# Substitutions in an antibody Fv modelled against a Corallincola Hpt domain-containing protein

The starting design was an antibody Fv that sat against helices of an Hpt domain-containing protein from Corallincola, mainly through its heavy chain. All structures and binding effects were predicted by computation, and none was measured.

Target sequence: MNTSCLSEETLEKLLADTGIALWPQLRTCFIDEAQSRVEALSNCSNDRQLLLRESHTLCTSGATFGAIVLSECAGRIEGLALAGSPEEINELIAQLERLWQQTQSELLAYQPKEP

Starting design: VH: EVKLEESGGGLVQPGGSMKLSCAASGFPFGLLPMDWVRQSPEKGLEWVAEIRSKADNYAIHYAESVKGRFTVSRDDSKSSVYLQMNSLRAEDTGIYYCSGISYFYWGQGTLVTVSA VL: QVVLTQSPGIMSASPGEKVTITCSASSSVSSIYWFQQKPGTSPKLWIYSTSNLNSGVPARFRGSGSGTSYSLTISRMEAEDAATYYCQQHSNYPVTFGGGTKLEIK

Predicted starting complex, target first:
Amino acid sequence: MNTSCLSEETLEKLLADTGIALWPQLRTCFIDEAQSRVEALSNCSNDRQLLLRESHTLCTSGATFGAIVLSECAGRIEGLALAGSPEEINELIAQLERLWQQTQSELLAYQPKEP
Amino acid sequence: EVKLEESGGGLVQPGGSMKLSCAASGFPFGLLPMDWVRQSPEKGLEWVAEIRSKADNYAIHYAESVKGRFTVSRDDSKSSVYLQMNSLRAEDTGIYYCSGISYFYWGQGTLVTVSA
Amino acid sequence: QVVLTQSPGIMSASPGEKVTITCSASSSVSSIYWFQQKPGTSPKLWIYSTSNLNSGVPARFRGSGSGTSYSLTISRMEAEDAATYYCQQHSNYPVTFGGGTKLEIK
């Protein structure tokens, strides 16, 4: 059935308190931030503290903004950041980049419904 | 409705101090970074400082022109961001705006005048 | 630090003329935001992420560009478009603005 990168329940909760009219602005904020963090992760494979920090923030922000698949992948990188094998981390970063492309496409296509 | 409202501006002598406040409502304030931007006739729009969200460990960035003199802070429980300005100079004179949601929203601004 | 250079600094246009304002970055940026400001008011986000019109912005406005070269275009100038326009990047710290382009109606 649904292999969506997004949690509709999470997005509905986020927008219930703020209204659906803010979705374009909130989506833009998240996309810009997530793009920057994915780029940082792609460029910092030798900096374990940066890996930890960027992956943690992406994991948390992804979960908040309904990007649950991206968030799970970032969480796996976070778990390996300090002591995991560089090869395993690099494979997860490559996966993160692919998931980010799919997630971004789905966020741009998402049409919130009025409550 | 998103609303940002700055306060605390006024007249101050060089070397003095002043604290600006920005009260926010109508959006998930604690999830987003907040910025201070100032404007003067001589320099136009000039970014001053940004404080990031809790998820980003409240990381702070300053313009070089204010580093060491200004301190940005936030109180998520009050949906407010603050700018403590110390060692003020004439060049700090301007209208100070707070801005949120990736600059989609701006307050009306508060005037700071640094003059002998 | 990314320096944004706007051109021209001041220009006039008659109603119906095409207007182009440019923003040149000293190094590559991911995107540019454009703000419109009228005297006595706060800046308003006009175009975000290079090419997207903010809510309420007339369709005669267009944003374009990539890398170091960006522009704002008005297909047909209207009197209400007279304002100062600023470009901004926030891809890299410090966040920087262009010096502004004052657009006047003839």
């Amino acid at each position: 059935m649904n292999t969506s990168c997004l949690s509709e329940e999470t997005l509905e909760k986020l927008l219930a308190d703020t209204g659906i009219a803010l979705w374009p602005q909130l989506r833009t904020c998240f996309i810009d931030e997530a793009q920057s963090r994915v780029e940082a992760l792609s460029n910092c494979s030798n900096d374990r503290q940066l890996l930890l920090r960027e992956s943690h923030t992406l994991c948390t922000s992804g979960a908040t903004f309904g990007a649950i698949v991206l968030s799970e992948c970032a969480g796996r990188i976070e778990g390996l950041a300090l002591a995991g094998s560089p090869e395993e981390i690099n494979e997860l970063i490559a996966q993160l980049e692919r998931l980010w492309q799919q997630t971004q496409s789905e966020l741009l296509a998402y049409q919130p419904k009025e409550p | 409705e998103v609303k940002l409202e700055e306060s605390g501006g006024g007249l101050v002598q060089p070397g003095g101090s002043m604290k600006l406040s920005c009260a926010a409502s109508g959006f998930p304030f604690g999830l987003l970074p907040m910025d201070w931007v100032r404007q003067s006739p001589e320099k136009g729009l000039e970014w001053v400082a940004e404080i990031r969200s809790k998820a980003d460990n409240y990381a702070i960035h300053y313009a070089e022109s204010v580093k060491g003199r200004f301190t940005v802070s936030r109180d998520d429980s009050k949906s407010s961001v603050y700018l403590q300005m110390n060692s003020l100079r004439a060049e700090d004179t301007g209208i100070y705006y707070c801005s949120g949601i990736s600059y989609f929203y701006w307050g009306q601004g508060t005037l700071v005048t640094v003059s002998a | 630090q990314v320096v944004l250079t706007q051109s021209p600094g001041i220009m006039s246009a008659s109603p119906g003329e095409k207007v182009t304002i440019t923003c040149s970055a000293s190094s590559s940026v991911s995107s540019i935001y454009w703000f419109q400001q009228k005297p006595g008011t706060s800046p308003k986000l006009w175009i975000y992420s290079t090419s997207n019109l903010n809510s309420g912005v007339p369709a005669r406005f267009r944003g374009s560009g990539s890398g170091t070269s960006y522009s704002l275009t008005i297909s047909r100038m209207e009197a209400e478009d007279a304002a100062t326009y600023y470009c901004q990047q926030h891809s890299n710290y410090p966040v920087t603005f262009g010096g502004g382009t004052k657009l006047e109606i003839k």

Residues were numbered sequentially along each chain. Heavy P28, L31 and L32 in CDR-H1 covered target T18, L26, C29 and T64, while heavy I101, F104 and Y105 in CDR-H3 lay along target L22, Q25 and T28. In CDR-H2, heavy R52 and D56 formed salt bridges with target E33 and R37, respectively. Light Y33 in CDR-L1 hydrogen-bonded to target D32, and light Y48 in the framework rested on target T28.

Each mutant was made from, and compared with, the best design so far, called the reference.

## Heavy A to Y at position 55 and I to F at position 101

This pair was predicted to diminish binding and was not kept. Heavy F101 reached beyond target Q25 to L22, L26 and C29, but heavy V2 and Y105 lost target L22. Heavy Y55 traded contacts with target T57 and T60 for T64, which heavy L31 lost. The rings may have displaced useful packing, despite a new hydrogen bond from light S49 to target D32.

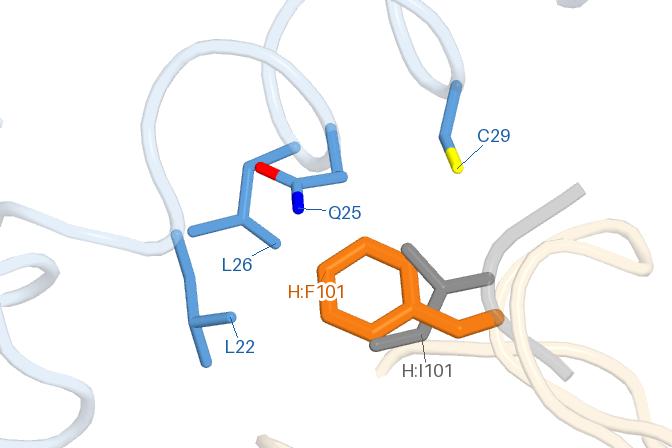
Heavy I to F at position 101, with the old side chain gray, the new one orange and target L22, Q25, L26 and C29 blue. These views use one predicted model apiece and draw its polar contacts as dashes; the text counts only contacts that most of the models share.

## Heavy L to I at position 31 and I to W at position 101

Predicted affinity fell sharply. The original residues had touched target T64 and Q25, respectively, but the mutant could not be placed reliably. Tryptophan may have been too bulky.

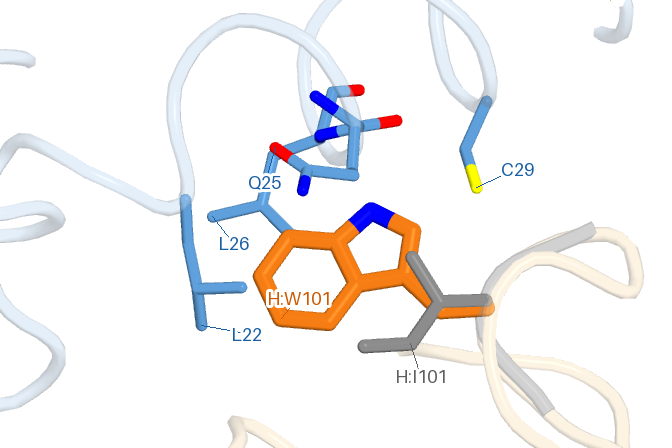
Heavy I to W at position 101, overlaid on the reference pose beside target L22, Q25, L26 and C29.

## Heavy P to H at position 33 and I to H at position 101

The histidines were computed to be strongly unfavorable. Heavy P33 had only grazed target E33, while heavy I101 had leaned on target Q25. The new pose was uncertain, leaving altered CDR-H1 shape and lost nonpolar packing as possible causes.

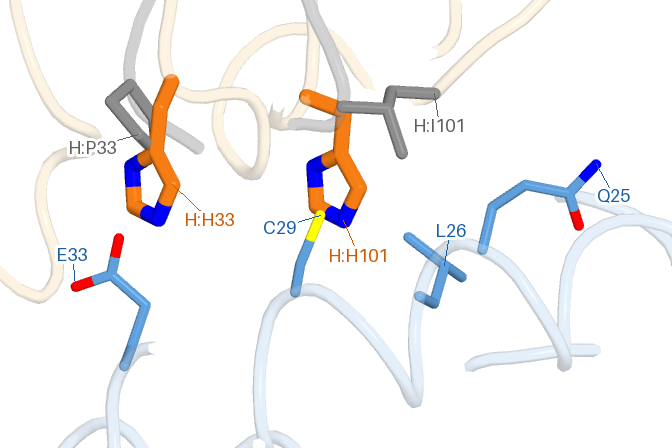
Heavy P to H at position 33 and I to H at position 101, overlaid on the reference pose with target Q25, L26, C29 and E33.

## Light Y to N at position 33 and H to N at position 90

Predicted affinity was essentially unchanged, and the starting design remained the reference. Light N33 lost tyrosine's hydrogen bond to target D32, suggesting that the bond was dispensable. Neither residue at light position 90, in CDR-L3, engaged the target consistently.

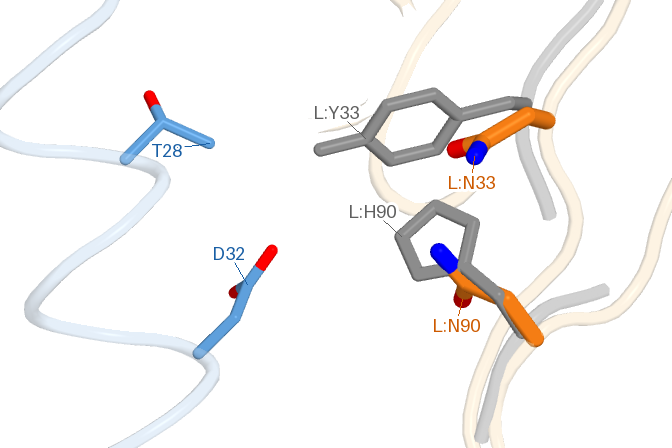
Light Y to N at position 33 and H to N at position 90, with target T28 and D32.

## Heavy L to I at position 31 and R to S at position 52

These substitutions were predicted to boost binding, and the mutant became the reference. Heavy I31, branched nearer the backbone than leucine, kept target T64 and added F65. Heavy L32 also gained target L26, and heavy S102 gained target C29. Heavy S52 gave up the salt bridge to target E33 but removed a positive charge near target R37. Better nonpolar packing, reduced repulsion or both could have been responsible.

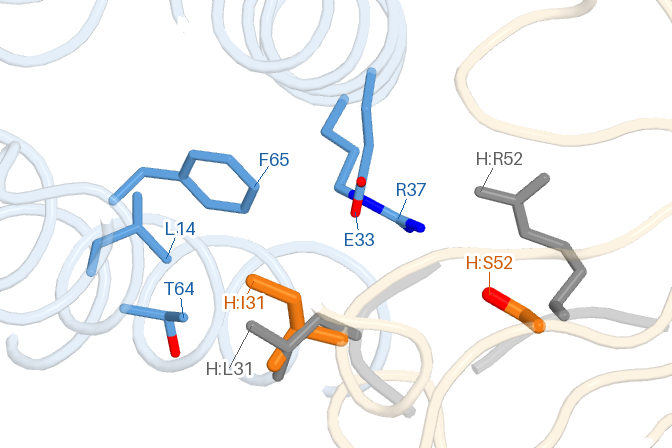
Heavy L to I at position 31 and R to S at position 52, with target L14, E33, R37, T64 and F65.

## Heavy P to W at position 28 and light Y to T at position 33

This mutant's predicted affinity fell far below the reference's, and no dependable pose emerged. Heavy P28 had fitted against target T18 and L26. Since light Y33 had seemed dispensable, replacing the compact proline was the likelier cause.

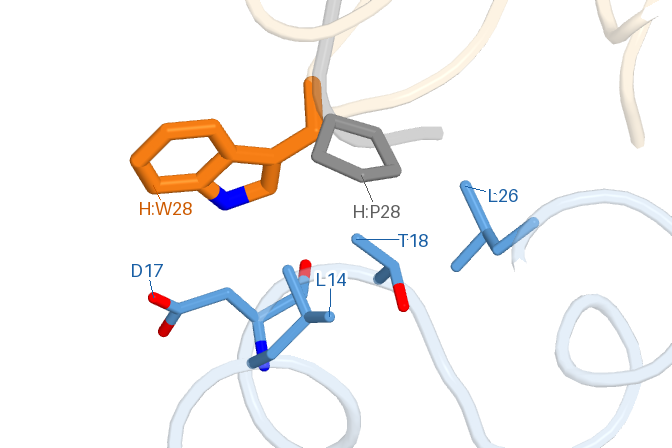
Heavy P to W at position 28, with target L14, D17, T18 and L26.

## Heavy G to R at position 26 and light Y to R at position 33

The arginines were predicted to diminish binding greatly. Heavy G26 had brushed the nonpolar target L22, perhaps a poor neighbor for a long, charged side chain. The pose was too uncertain to show whether light R33 approached target D32.

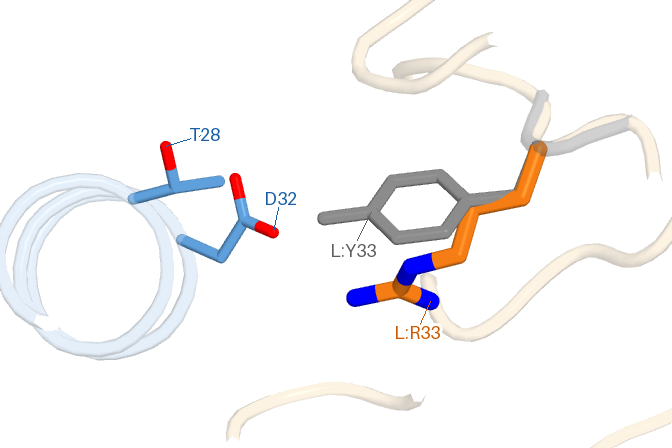
Light Y to R at position 33, overlaid on the reference pose near target T28 and D32.

## Heavy I to L at position 31 and light Y to R at position 33

The combination was computed to be unfavorable. Heavy L31 retained target T64 but lost F65, consistent with a benefit from isoleucine. Light R33 may have shared the blame, as it lost the hydrogen bond to target D32 and formed no stable salt bridge despite its opposite charge.

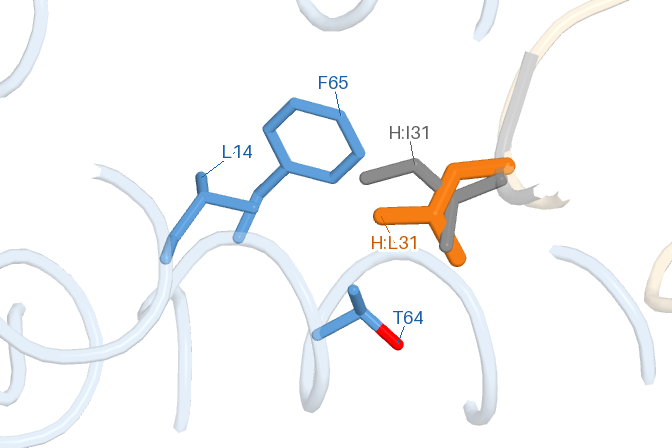
Heavy I to L at position 31, with target L14, T64 and F65.

## Heavy I to F at position 101 and light Y to W at position 48

A large fall in predicted affinity followed. The replaced residues had rested on target Q25 and T28, respectively, and the mutant's placement was unresolved. Crowding at heavy position 101 was again plausible, although the light substitution also added bulk.

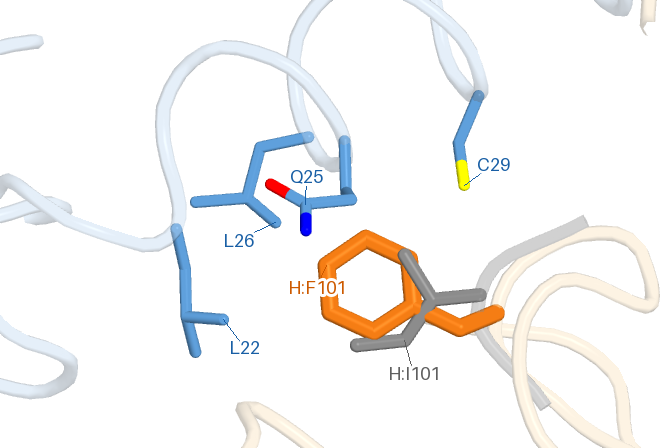
Heavy I to F at position 101, with target L22, Q25, L26 and C29.

## Heavy G to E at position 26 and Y to R at position 105

Adding these charges was computed to be highly unfavorable. Heavy Y105 had both covered target L22 and hydrogen-bonded to target Q25. No reliable pose was found, but charged groups may have suited the surface around that leucine poorly.

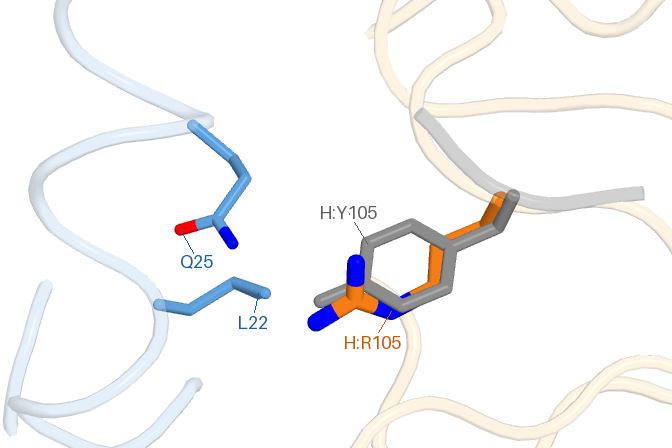
Heavy Y to R at position 105, with target L22 and Q25.

## Heavy I to K at position 101, light Y to M at position 33 and light Y to S at position 48

Predicted affinity fell steeply. The original side chains had met target Q25, D32 and T28, respectively, and their replacements could not be located with confidence. Burying lysine's charge or removing the aromatic rings might have been costly.

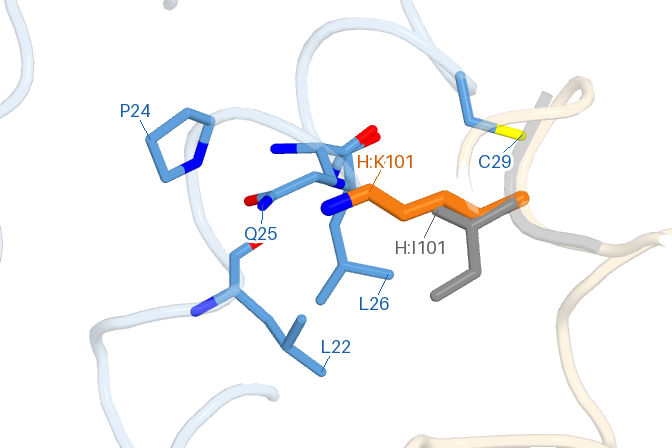
Heavy I to K at position 101, overlaid on the reference pose with target L22, P24, Q25, L26 and C29.

## Heavy A to L at position 55 and light N to E at position 54

Predicted affinity rose, and both substitutions joined heavy I31 and S52 in the reference. Where alanine had touched target T60, heavy L55 spread across target T60, S61 and T64. Light position 54, in CDR-L2, made no lasting contact before or after. Leucine was therefore the likelier contributor, perhaps fitting a surface that the earlier, more rigid tyrosine had not.

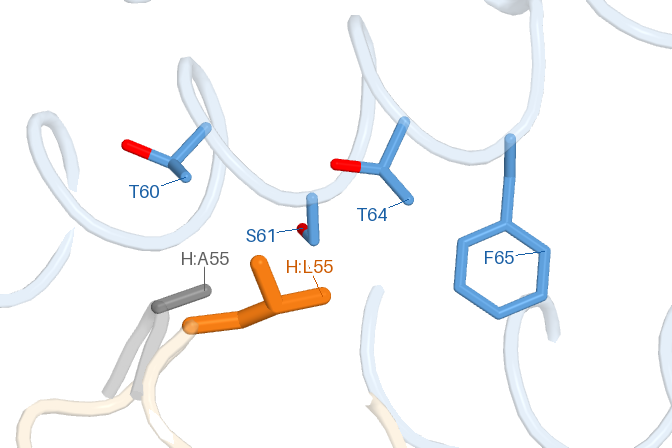
Heavy A to L at position 55, with target T60, S61, T64 and F65.

## Heavy P to S at position 28 and light Y to T at position 48

These small polar residues were predicted to diminish binding severely, and the pose became uncertain. Serine may have loosened CDR-H1 where proline had met target T18 and L26, while threonine offered less surface to target T28.

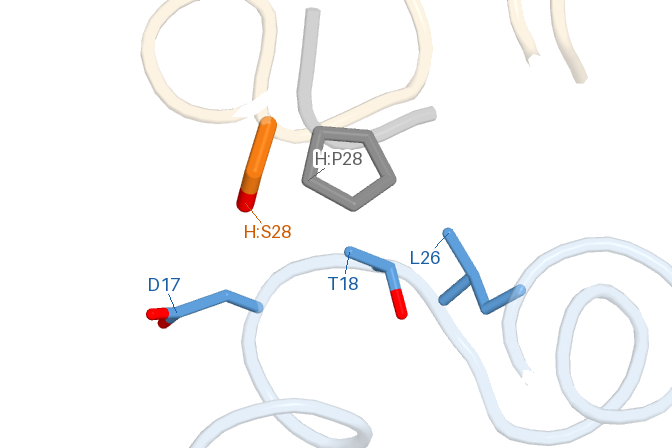
Heavy P to S at position 28, with target D17, T18 and L26.

## Heavy S to R at position 52, heavy S to Q at position 102 and light Y to H at position 48

This set was computed to be favorable and was carried forward. In CDR-H3, the longer heavy Q102 kept target C29 and hydrogen-bonded to target D32, which light Y33 released. Heavy I101 gained target L22, while light H48 only skimmed target T28. Heavy R52 restored the salt bridge to target E33, along with the like charge near target R37. No substitution was isolated, but arginine's return suggested that its earlier removal had not been essential.

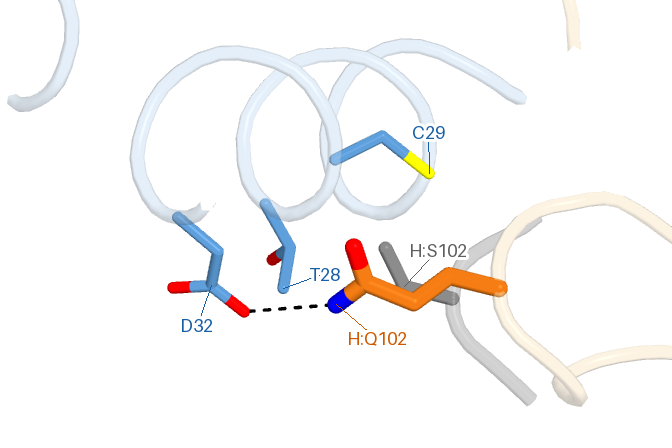
Heavy S to Q at position 102, with target T28, C29 and D32.

## Heavy P to Y at position 28 and L to Y at position 32

With these tyrosines, predicted affinity fell markedly. Heavy P28 and L32 had together covered target T18, L26 and C29. The larger rings may have overfilled that space, although no trustworthy pose was available to show it.

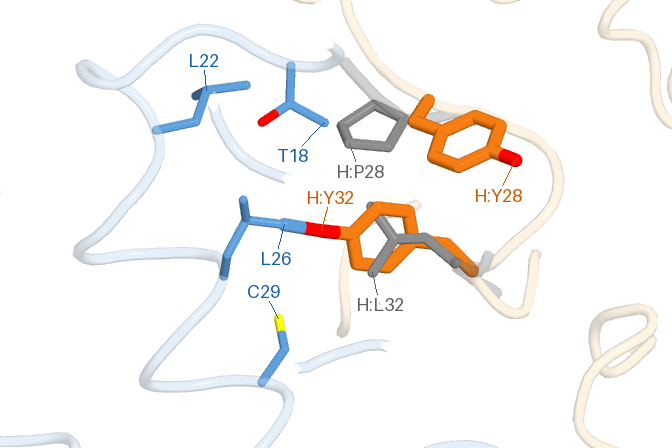
Heavy P to Y at position 28 and L to Y at position 32, with target T18, L22, L26 and C29.

## Heavy F to L at position 27, L to M at position 32 and I to A at position 101

The mutant was computed to be very unfavorable, and its placement was unclear. Heavy L32 and I101 had lain against target L22, Q25, L26 and C29, and alanine may have left a gap. Heavy F27 had made only glancing contact but might have supported CDR-H1.

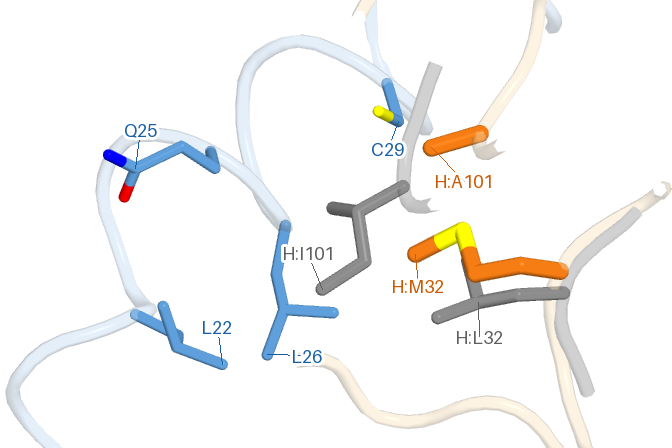
Heavy L to M at position 32 and I to A at position 101, with target L22, Q25, L26 and C29.

## The final design and what the predictions favored

Best design overall: VH: EVKLEESGGGLVQPGGSMKLSCAASGFPFGILPMDWVRQSPEKGLEWVAEIRSKLDNYAIHYAESVKGRFTVSRDDSKSSVYLQMNSLRAEDTGIYYCSGIQYFYWGQGTLVTVSA VL: QVVLTQSPGIMSASPGEKVTITCSASSSVSSIYWFQQKPGTSPKLWIHSTSNLESGVPARFRGSGSGTSYSLTISRMEAEDAATYYCQQHSNYPVTFGGGTKLEIK

Its predicted affinity was far above that of the start, and its interface was modelled with confidence. It differed by heavy I31, L55 and Q102 and light H48 and E54, with heavy position 52 back at arginine.

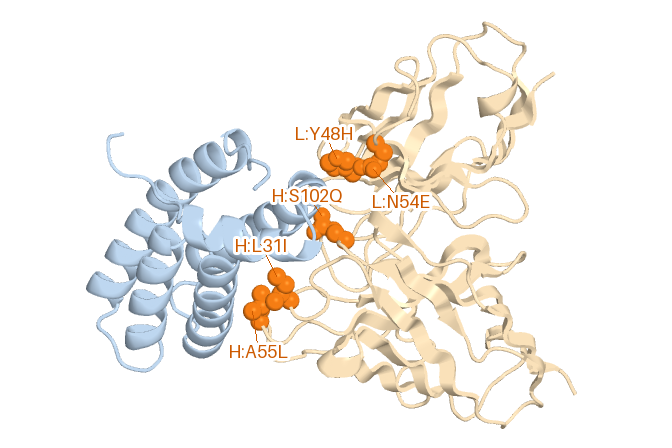
The final complex, with the target pale blue, the binder pale orange and side chains that differ from the start as orange spheres.

The predictions favored a heavy-chain interface built on compact to medium-sized nonpolar side chains. Heavy P28 and L32 covered the area around target L26, heavy I31 met target T64 and F65, heavy L55 lay on target S61 and T64, and heavy I101 met target L22 and Q25. The aromatic heavy F104 and Y105 extended this packing.

Polar partners completed the site, with heavy Q102 hydrogen-bonding to target D32, heavy D56 pairing with target R37 and, less clearly needed, heavy R52 pairing with target E33. Light Y33 and Y48 were replaceable in some combinations.

The predictions argued against replacing heavy P28, L32 or I101, whether with larger, smaller or more polar residues, and against adding charge near target L22. Because every mutant combined substitutions, these preferences for individual positions remained inferences.